An isoleucine in a loop near the end of the target chain stands out as a greasy side chain among small and acidic neighbours. The target is a YbjN domain-containing protein from Pseudanabaena sp. SR411, and the site spans this loop, a second loop and nearby helices. The binder is a nanobody with three recognition loops, CDR1 to CDR3. All structures and binding effects here are computed, and none is measured.

Target: MIRFFEEDGWYHKPFKNIHAIRLPFKGATADWACIAQVQEENRLFVFYSVCPVKTTPENRLAVSEFIMLANYGMLIGNFEMDMSDGEIRFKTSVGLGQLDWSDELAKVAVYTNVFSMNQYLSGLLKVMGGDILPRNAVDIAEIGNDESDS

Starting nanobody: QVQLVESGGGLVQAGGSLRLSCAVSGRTPQIFGFGWFRQAPGKEREFVAGIGWFDGTTYVADSAKGRFTISRDNAKNSVYLQMDSLKPEDTALYYCAAGVVVDEESLYRPGSMDYWGQGTQVTVSS

Predicted complex (target, then binder):
């Protein structure tokens, strides 16, 4: 795990007492933190992109609708929200089972994750701000590359 | 769920030009790259040109460099292939493809694409 991120040029910081690292990612709309985790007992690799802004009680329902609309049809990973504090993450995970570690498996999980967060983050933040309806935000996030870079 | 529909193929004389269009409809979750591929009779499907979704960086196969240009129009949800200085060797069925493309190398591979159009025929006469 760590060698993959070093060879691919990622800055990282290990978490104490677990097989996890924290990595910054510079996105088109905003920067966010990522977490890469290996759970050896369960033979899992998990990657998270953490939305830099938490939901509030007032916007949580609208953001939930956005998340459900965006998730439907995704091939790899999904958004999730911690209802206790409003934190949003995009999660990708790979079950290794009996397979050997593969840098290619990690590459797909990591980059599909950050590209998906990059695809939807602008729309997500606009829904949080009350600026746009969830369905419209998903439509703009998909296929369209907004010149305003908002 | 996404649909890709190619158009603009046809019969053209060597040295001529064609512009292929790929209309994109439906939802496009996790589509991070588009490509044009072609398949001549009896040959494997091969990469022609690709474009990255976020930065718009374009890639063109060596056989088509200087002659073909890929572009996209976000407002029309379309991807284009401008083909100039056409040769008989360019005769093939041309496909638009899209997918979860995580790097440049994946754009070159048919196996990396998740969605395909039906294809449009390009025939270049000598």
């Amino acid at each position: 795990m760590i060698r993959f991120f070093e060879e691919d040029g990622w800055y990282h910081k290990p978490f104490k007492n677990i097989h996890a690292i924290r990595l910054p990612f510079k996105g088109a709309t905003a920067d966010w933190a990522c977490i890469a985790q290996v759970q050896e007992e369960n033979r899992l690799f998990v990657f998270y992109s953490v939305c830099p802004v938490k939901t509030t009680p007032e916007n949580r329902l609208a953001v939930s609708e956005f998340i459900m609309l965006a998730n439907y049809g995704m091939l790899i990973g999904n958004f999730e929200m911690d209802m206790s504090d409003g934190e949003i993450r995009f999660k990708t995970s790979v079950g290794l089972g009996q397979l050997d570690w593969s840098d290619e498996l990690a590459k797909v999980a990591v980059y599909t994750n950050v590209f998906s967060m990059n695809q939807y983050l602008s729309g997500l933040l606009k829904v949080m701000g009350g600026d746009i309806l969830p369905r419209n935000a998903v439509d703009i996030a998909e296929i369209g590359n907004d010149e305003s870079d908002s | 769920q996404v649909q890709l529909v190619e158009s603009g193929g046809g019969l053209v004389q060597a040295g001529g030009s064609l512009r292929l269009s790929c209309a994109v409809s439906g939802r496009t979750p996790q589509i991070f790259g588009f490509g044009w591929f072609r398949q001549a009779p009896g040959k494997e499907r091969e990469f022609v040109a690709g474009i990255g979704w976020f930065d718009g960086t374009t890639y063109v196969a060596d056989s088509a460099k200087g002659r073909f240009t890929i572009s996209r129009d976000n407002a029309k949800n379309s991807v284009y292939l401008q083909m100039d200085s056409l040769k008989p060797e360019d005769t093939a069925l041309y496909y638009c493809a899209a997918g979860v493309v995580v790097d440049e190398e994946s754009l070159y591979r048919p196996g990396s694409m998740d969605y395909w159009g039906q294809g449009t025929q390009v025939t270049v006469s000598s």

Numbering runs sequentially along each chain, without an antibody scheme. Each candidate makes swaps in the nanobody and is compared with the best design so far, initially the starting one.

## Candidate 1

What follows from Arg27 to Lys and Pro29 to Lys in CDR1?

Result: The pair is predicted to be harmful. Arg27 hydrogen-bonds to the target backbone at Leu69, Ala70 and Tyr72 and forms a salt bridge with Glu142, while Pro29 rests on target Gly73, Met74 and Glu142. The variant cannot be placed reliably. Lysine has neither arginine's spread of hydrogen-bond donors nor proline's rigidity, so either swap could be responsible.

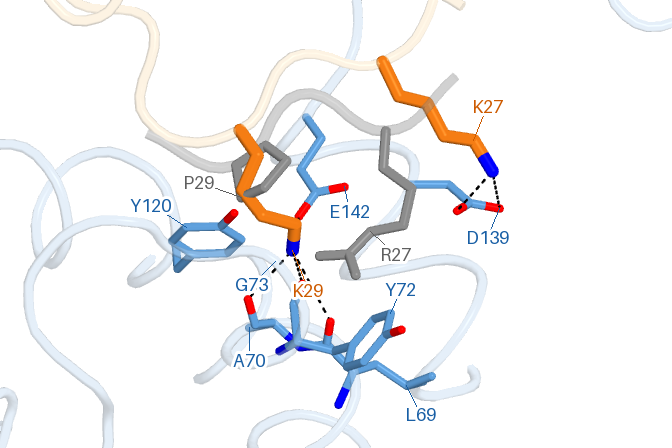
Arg27 to Lys and Pro29 to Lys near target Tyr72, Gly73 and Glu142, with old side chains gray, new ones orange and target residues blue. Dashes in these pictures mark polar contacts in a single prediction; the discussion ignores those that don't recur across predictions.

## Candidate 2

How do Val102 to Ile and Asp114 to Glu fare in CDR3?

Result: Together they are predicted to be neutral and are not kept. Val102 touches target Tyr111, and isoleucine also reaches Lys107, Val108 and Phe115. Either acid at 114 lies against target Leu75. The wider contact brings no net gain.

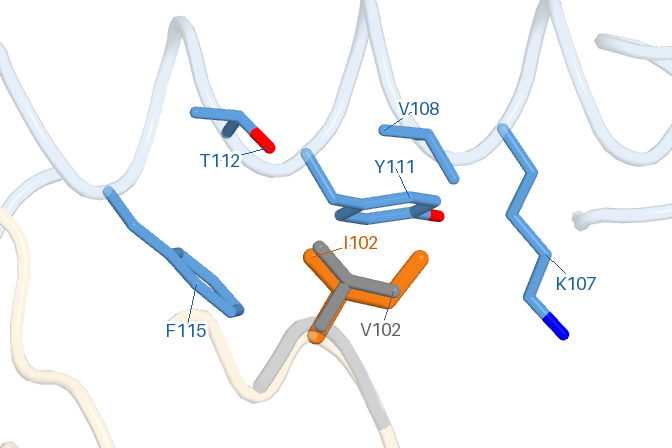
Val102 to Ile beside target Lys107, Val108, Tyr111 and Phe115.

## Candidate 3

What does Phe32 to Ser do in CDR1?

Result: The nanobody is less likely to bind, by the model. The ring covers target Thr112, Phe115, Ser116 and Gln119, and serine yields no dependable pose. A small polar group probably leaves this helical surface uncovered.

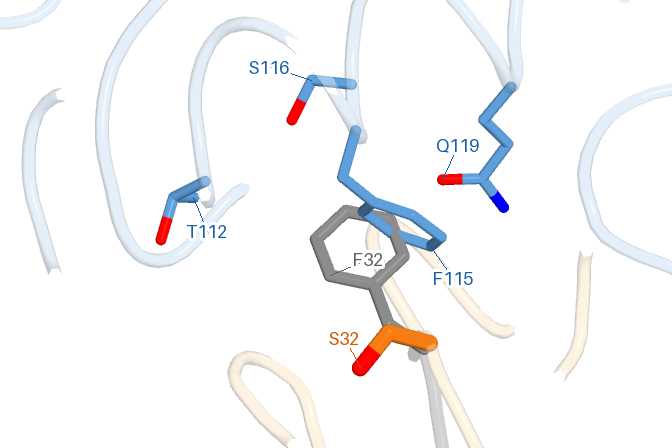
Phe32 to Ser facing target Thr112, Phe115, Ser116 and Gln119.

## Candidate 4

What about Pro29 to Thr alone?

Result: This swap is predicted to be strongly deleterious. Proline's fit against target Gly73, Met74 and Glu142 gives way to an uncertain pose. Its ring restricts the backbone and may hold CDR1 in shape.

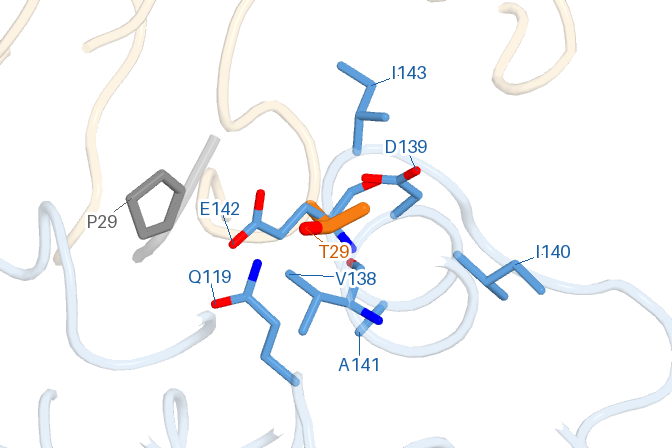
Pro29 to Thr, overlaid on the earlier pose, near target Gln119, Glu142 and Ile143.

## Candidate 5

How does the model rate Thr28 to His in CDR1?

Result: Binding becomes less likely. Thr28 hydrogen-bonds through its backbone to target Gln119 and Glu142, and both touches Ile143 and bonds to its backbone. Histidine's placement is unresolved, and its ring may be too bulky for this close fit.

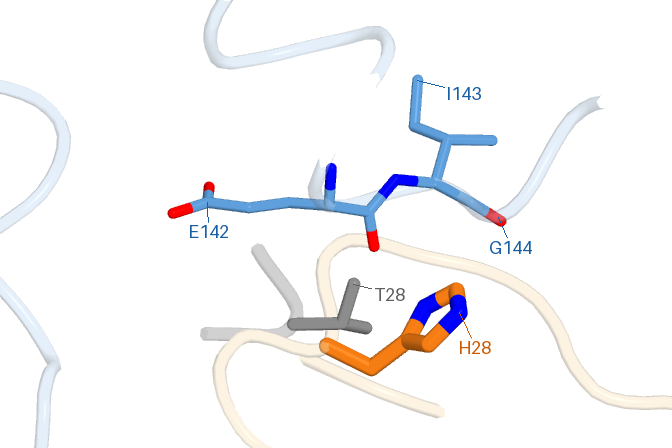
Thr28 to His beside target Glu142, Ile143 and Gly144.

## Candidate 6

What is the effect of Phe32 to Val?

Result: It is predicted to be harmful. No trustworthy pose replaces the ring's contacts with the target helix around Phe115. Valine is hydrophobic too, so size or aromatic shape seems to matter.

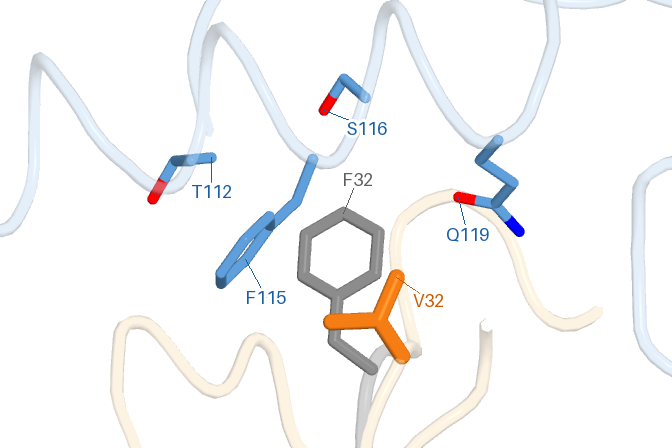
Phe32 to Val facing target Thr112, Phe115 and Ser116.

## Candidate 7

How does Gln30 to Tyr play out in CDR1?

Result: By the model, binding is far less likely. Gln30 lies on target Met74 and hydrogen-bonds to the Leu75 and Ile76 backbone, to Ser116 and, through its own backbone, to Gln119. The variant finds no clear pose, probably because a large ring cannot reproduce the slender amide's bonds.

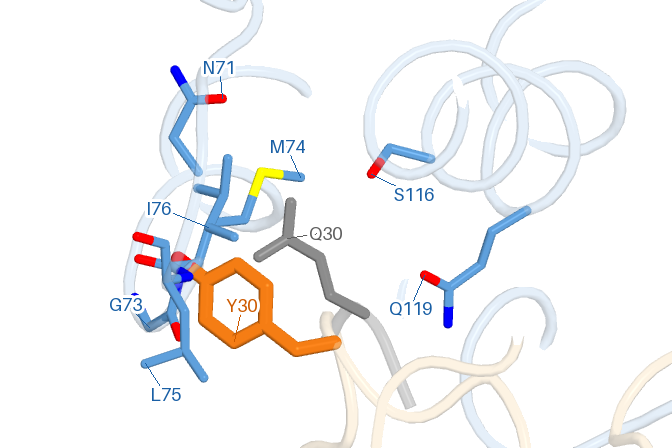
Gln30 to Tyr, overlaid on the earlier pose, near target Met74, Leu75, Ile76 and Ser116.

## Candidate 8

What comes of Pro29 to Val with Trp53 to Leu in CDR2?

Result: The combination is predicted to be deleterious. Pro29 sits on the target's Gly73 loop and Trp53 on its Ile143, but the variant's position is uncertain. Losing proline is a plausible cause, though the swaps are not separated.

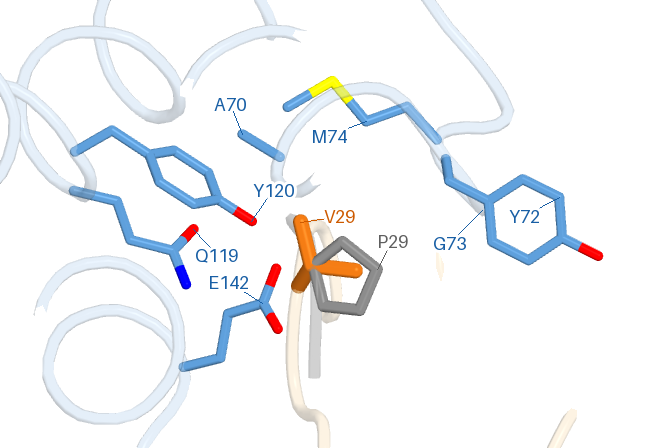
Pro29 to Val near target Gly73, Met74 and Glu142.

## Candidate 9

What happens with Val100 to Leu, Ser106 to Arg and Asp114 to Gln in CDR3?

Result: The trio is predicted to be beneficial and becomes the best design so far. Val100 touches target Thr112, and the longer leucine adds hydrophobic Leu75 and Ile76. Ser106 has no stable partner, whereas arginine forms a salt bridge with target Glu104. Gln114 keeps the contact with Leu75 but carries no charge, and Phe32 lets go of target Gln119. Any of the swaps could contribute.

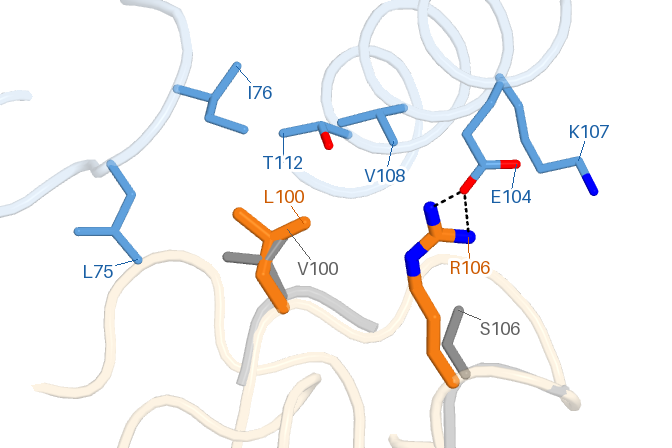
Val100 to Leu and Ser106 to Arg near target Leu75, Ile76, Glu104 and Thr112.

## Candidate 10

How does Phe32 to Ser fare in this background?

Result: It is predicted to be very harmful. The ring still covers target Thr112, Phe115 and Ser116, and serine again leaves the pose unsettled. The altered CDR3 apparently cannot compensate.

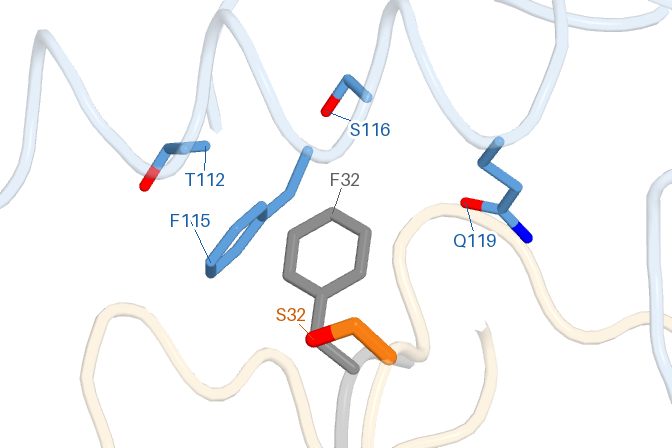
Phe32 to Ser opposite target Thr112, Phe115 and Ser116.

## Candidate 11

What follows from Leu100 to Thr, Val102 to Ile and Tyr115 to Met in CDR3?

Result: This design is much less likely to bind, by the model, and has no reliable pose. Beforehand, Leu100 covers target Leu75, Ile76 and Thr112, Val102 meets Tyr111, and the nanobody's Tyr115 grazes Leu75. Polar threonine may suit the greasy patch poorly, but its effect is not isolated.

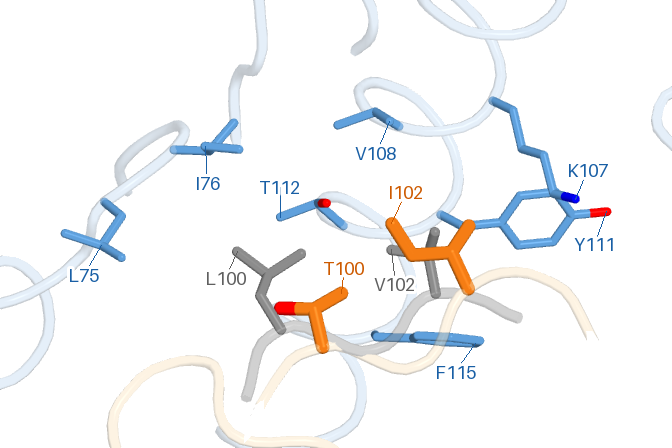
Leu100 to Thr and Val102 to Ile near target Leu75, Ile76, Tyr111 and Thr112.

## Candidate 12

What do Phe32 to Gly and, in CDR3, Asp103 to Thr do?

Result: They are predicted to be strongly deleterious, and the model cannot settle on a complex. Glycine removes the ring that meets target Phe115, and threonine removes the charge that pairs with target Lys107. Ring loss alone could suffice, leaving the salt bridge's value unknown.

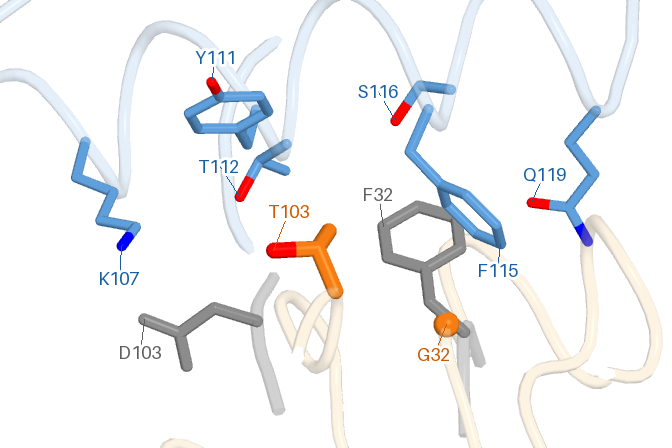
Phe32 to Gly and Asp103 to Thr near target Lys107, Thr112 and Phe115.

## Candidate 13

What about Gly26 to Arg in CDR1?

Result: It is predicted to be harmless but no improvement, and is not kept. Both residues only brush target Gly144 and Asn145, with arginine also skimming Ile143. The nanobody's Arg27 trades its bonds to target Leu69, Ala70 and Tyr72 for a salt bridge with Asp139 and a backbone bond to Asn145. These changes may cancel.

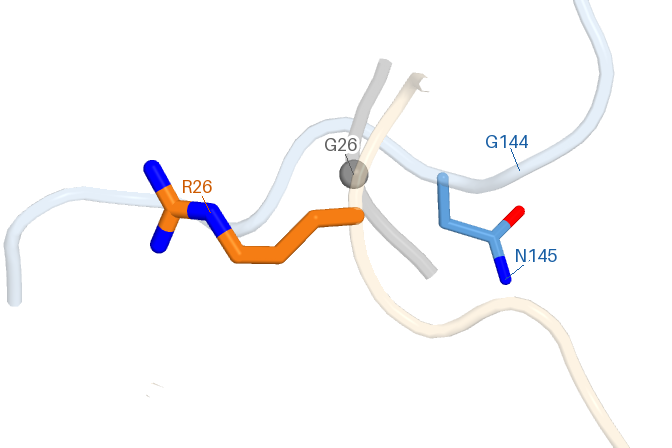
Gly26 to Arg beside target Gly144 and Asn145.

## Candidate 14

How do Pro29 to Phe and, in CDR2, Phe54 to Ala turn out?

Result: The model makes binding far less likely, with no credible pose. Pro29 nestles against target Gly73 and Met74, and Phe54 against Phe115, Asn118 and Gln119. Crowding at the first position or lost coverage at the second could explain it.

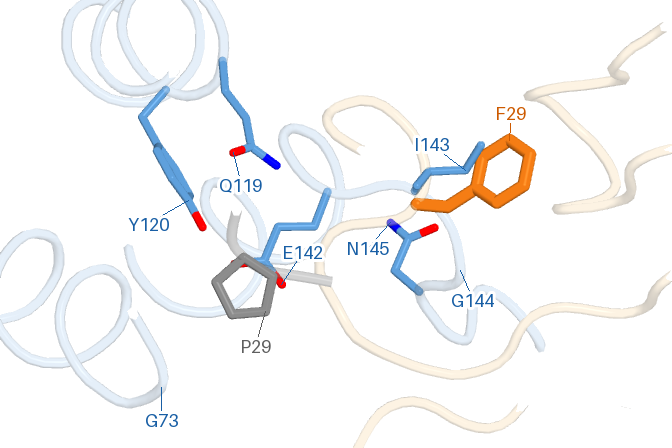
Pro29 to Phe, overlaid on the earlier pose, near target Gly73, Gln119 and Glu142.

## Candidate 15

What comes of Pro29 to Leu, Trp53 to Tyr and Phe54 to Ser?

Result: The set is predicted to be very harmful. The original residues meet the target's Gly73 loop, Ile143 and Phe115 helix, respectively, while the variant's placement is doubtful. This fits a need for proline, although the CDR2 swaps may share the cost.

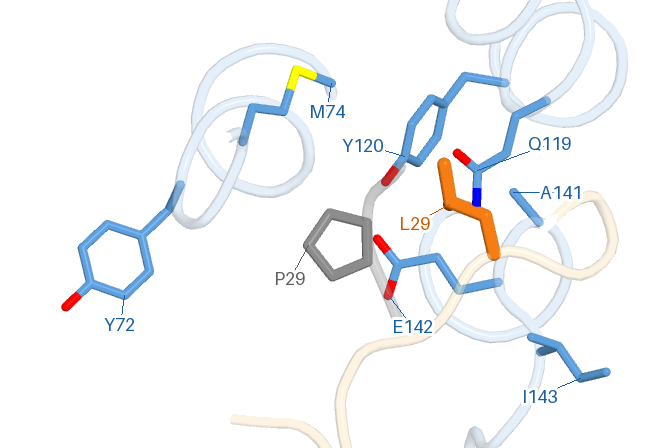
Pro29 to Leu, overlaid on the earlier pose, near target Met74, Gln119 and Glu142.

## Candidate 16

What is the effect of Trp53 to Leu with Val102 to Ile?

Result: The pair is predicted to be helpful and is carried forward. Ile102 extends valine's contact with target Tyr111 to Lys107, Val108 and Phe115. Leu53 does not steadily keep tryptophan's contact with target Ile143, and Phe54 loses target Gln119. Fuller hydrophobic packing may help, but Ile102 also appears in neutral candidate 2, so neither swap earns sole credit.

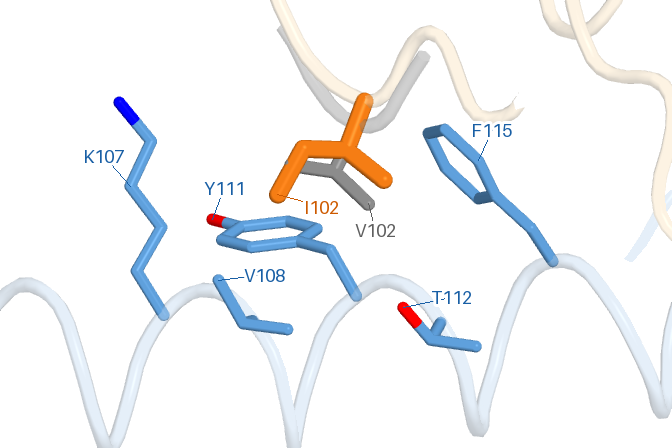
Val102 to Ile against target Lys107, Val108, Tyr111 and Phe115.

## Candidate 17

What happens with Gly26 to Asn and Phe34 to Glu in CDR1, plus Ile102 to Gln?

Result: A much lower chance of binding is predicted, with the pose left undetermined. Gly26 only skims target Ile143, and Phe34 has no consistent partner here. Glutamine puts a polar group on the target patch around Tyr111, and glutamate might disturb the nanobody's own packing. Their shares cannot be separated.

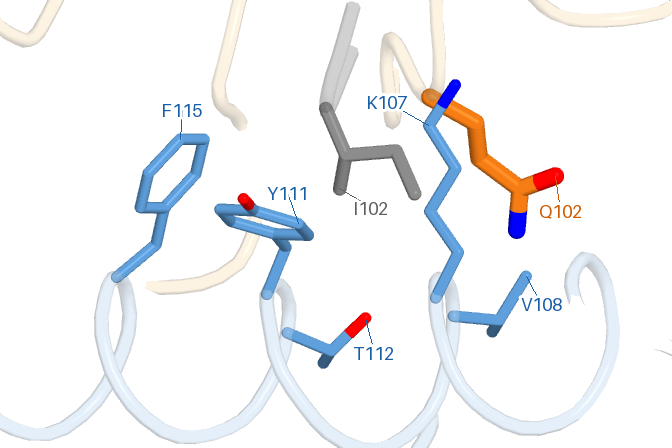
Ile102 to Gln, overlaid on the earlier pose, near target Val108, Tyr111 and Phe115.

## Candidate 18

How does Met113 to Tyr fare in CDR3?

Result: The nanobody is more likely to bind, by the model, and the swap is kept. Neither residue touches the target consistently. Elsewhere, Pro29 gains target Met74 and loses Glu142, and framework Asn77 loses target Ile143. These contacts do not explain the gain, which may be indirect.

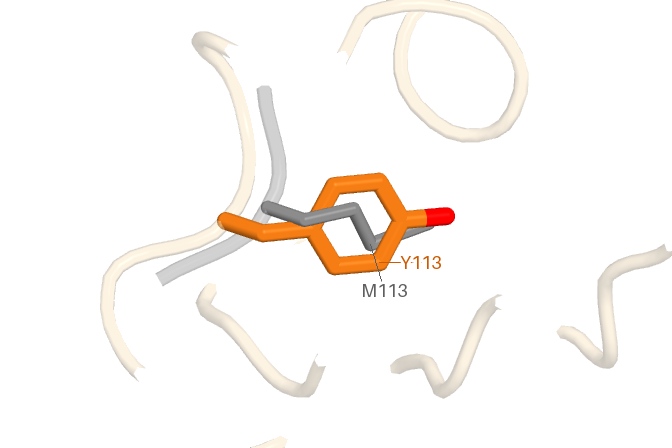
Met113 to Tyr, with no target residue close enough to be drawn.

## The overall best design

Candidate 18 is the overall best, combining Trp53 to Leu, Val100 to Leu, Val102 to Ile, Ser106 to Arg, Met113 to Tyr and Asp114 to Gln. The model rates it far more likely to bind than the start, with moderate confidence in the interface.

Final nanobody: QVQLVESGGGLVQAGGSLRLSCAVSGRTPQIFGFGWFRQAPGKEREFVAGIGLFDGTTYVADSAKGRFTISRDNAKNSVYLQMDSLKPEDTALYYCAAGLVIDEERLYRPGSYQYWGQGTQVTVSS

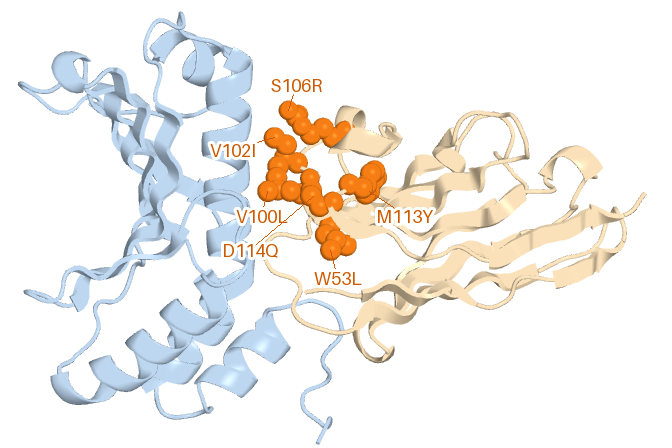
The final complex, with the target pale blue, the nanobody pale orange and side chains that differ from the start as orange spheres.

## What this target wants

The predictions favor keeping the core of CDR1: compact Thr28 beside target Ile143, rigid Pro29 on Gly73 and Met74, Gln30's amide at the Leu75 and Ile76 backbone, and Phe32's ring on Phe115 and Ser116. Arg27, paired with target Glu142, and Phe54, on target Phe115, also look worth keeping, though neither is swapped alone.

In CDR3, they favor hydrophobic Leu100 on target Leu75 and Ile76, and Ile102 around target Tyr111. Complementary charges flank these, with Asp103 facing target Lys107 and Arg106 facing target Glu104. The support here comes from grouped swaps, whereas Tyr113 is predicted to help by itself.

The predictions argue against replacing Pro29, shrinking Phe32 or putting rings at nanobody positions 28 and 30. More tentatively, they disfavor polar side chains at 100 and 102.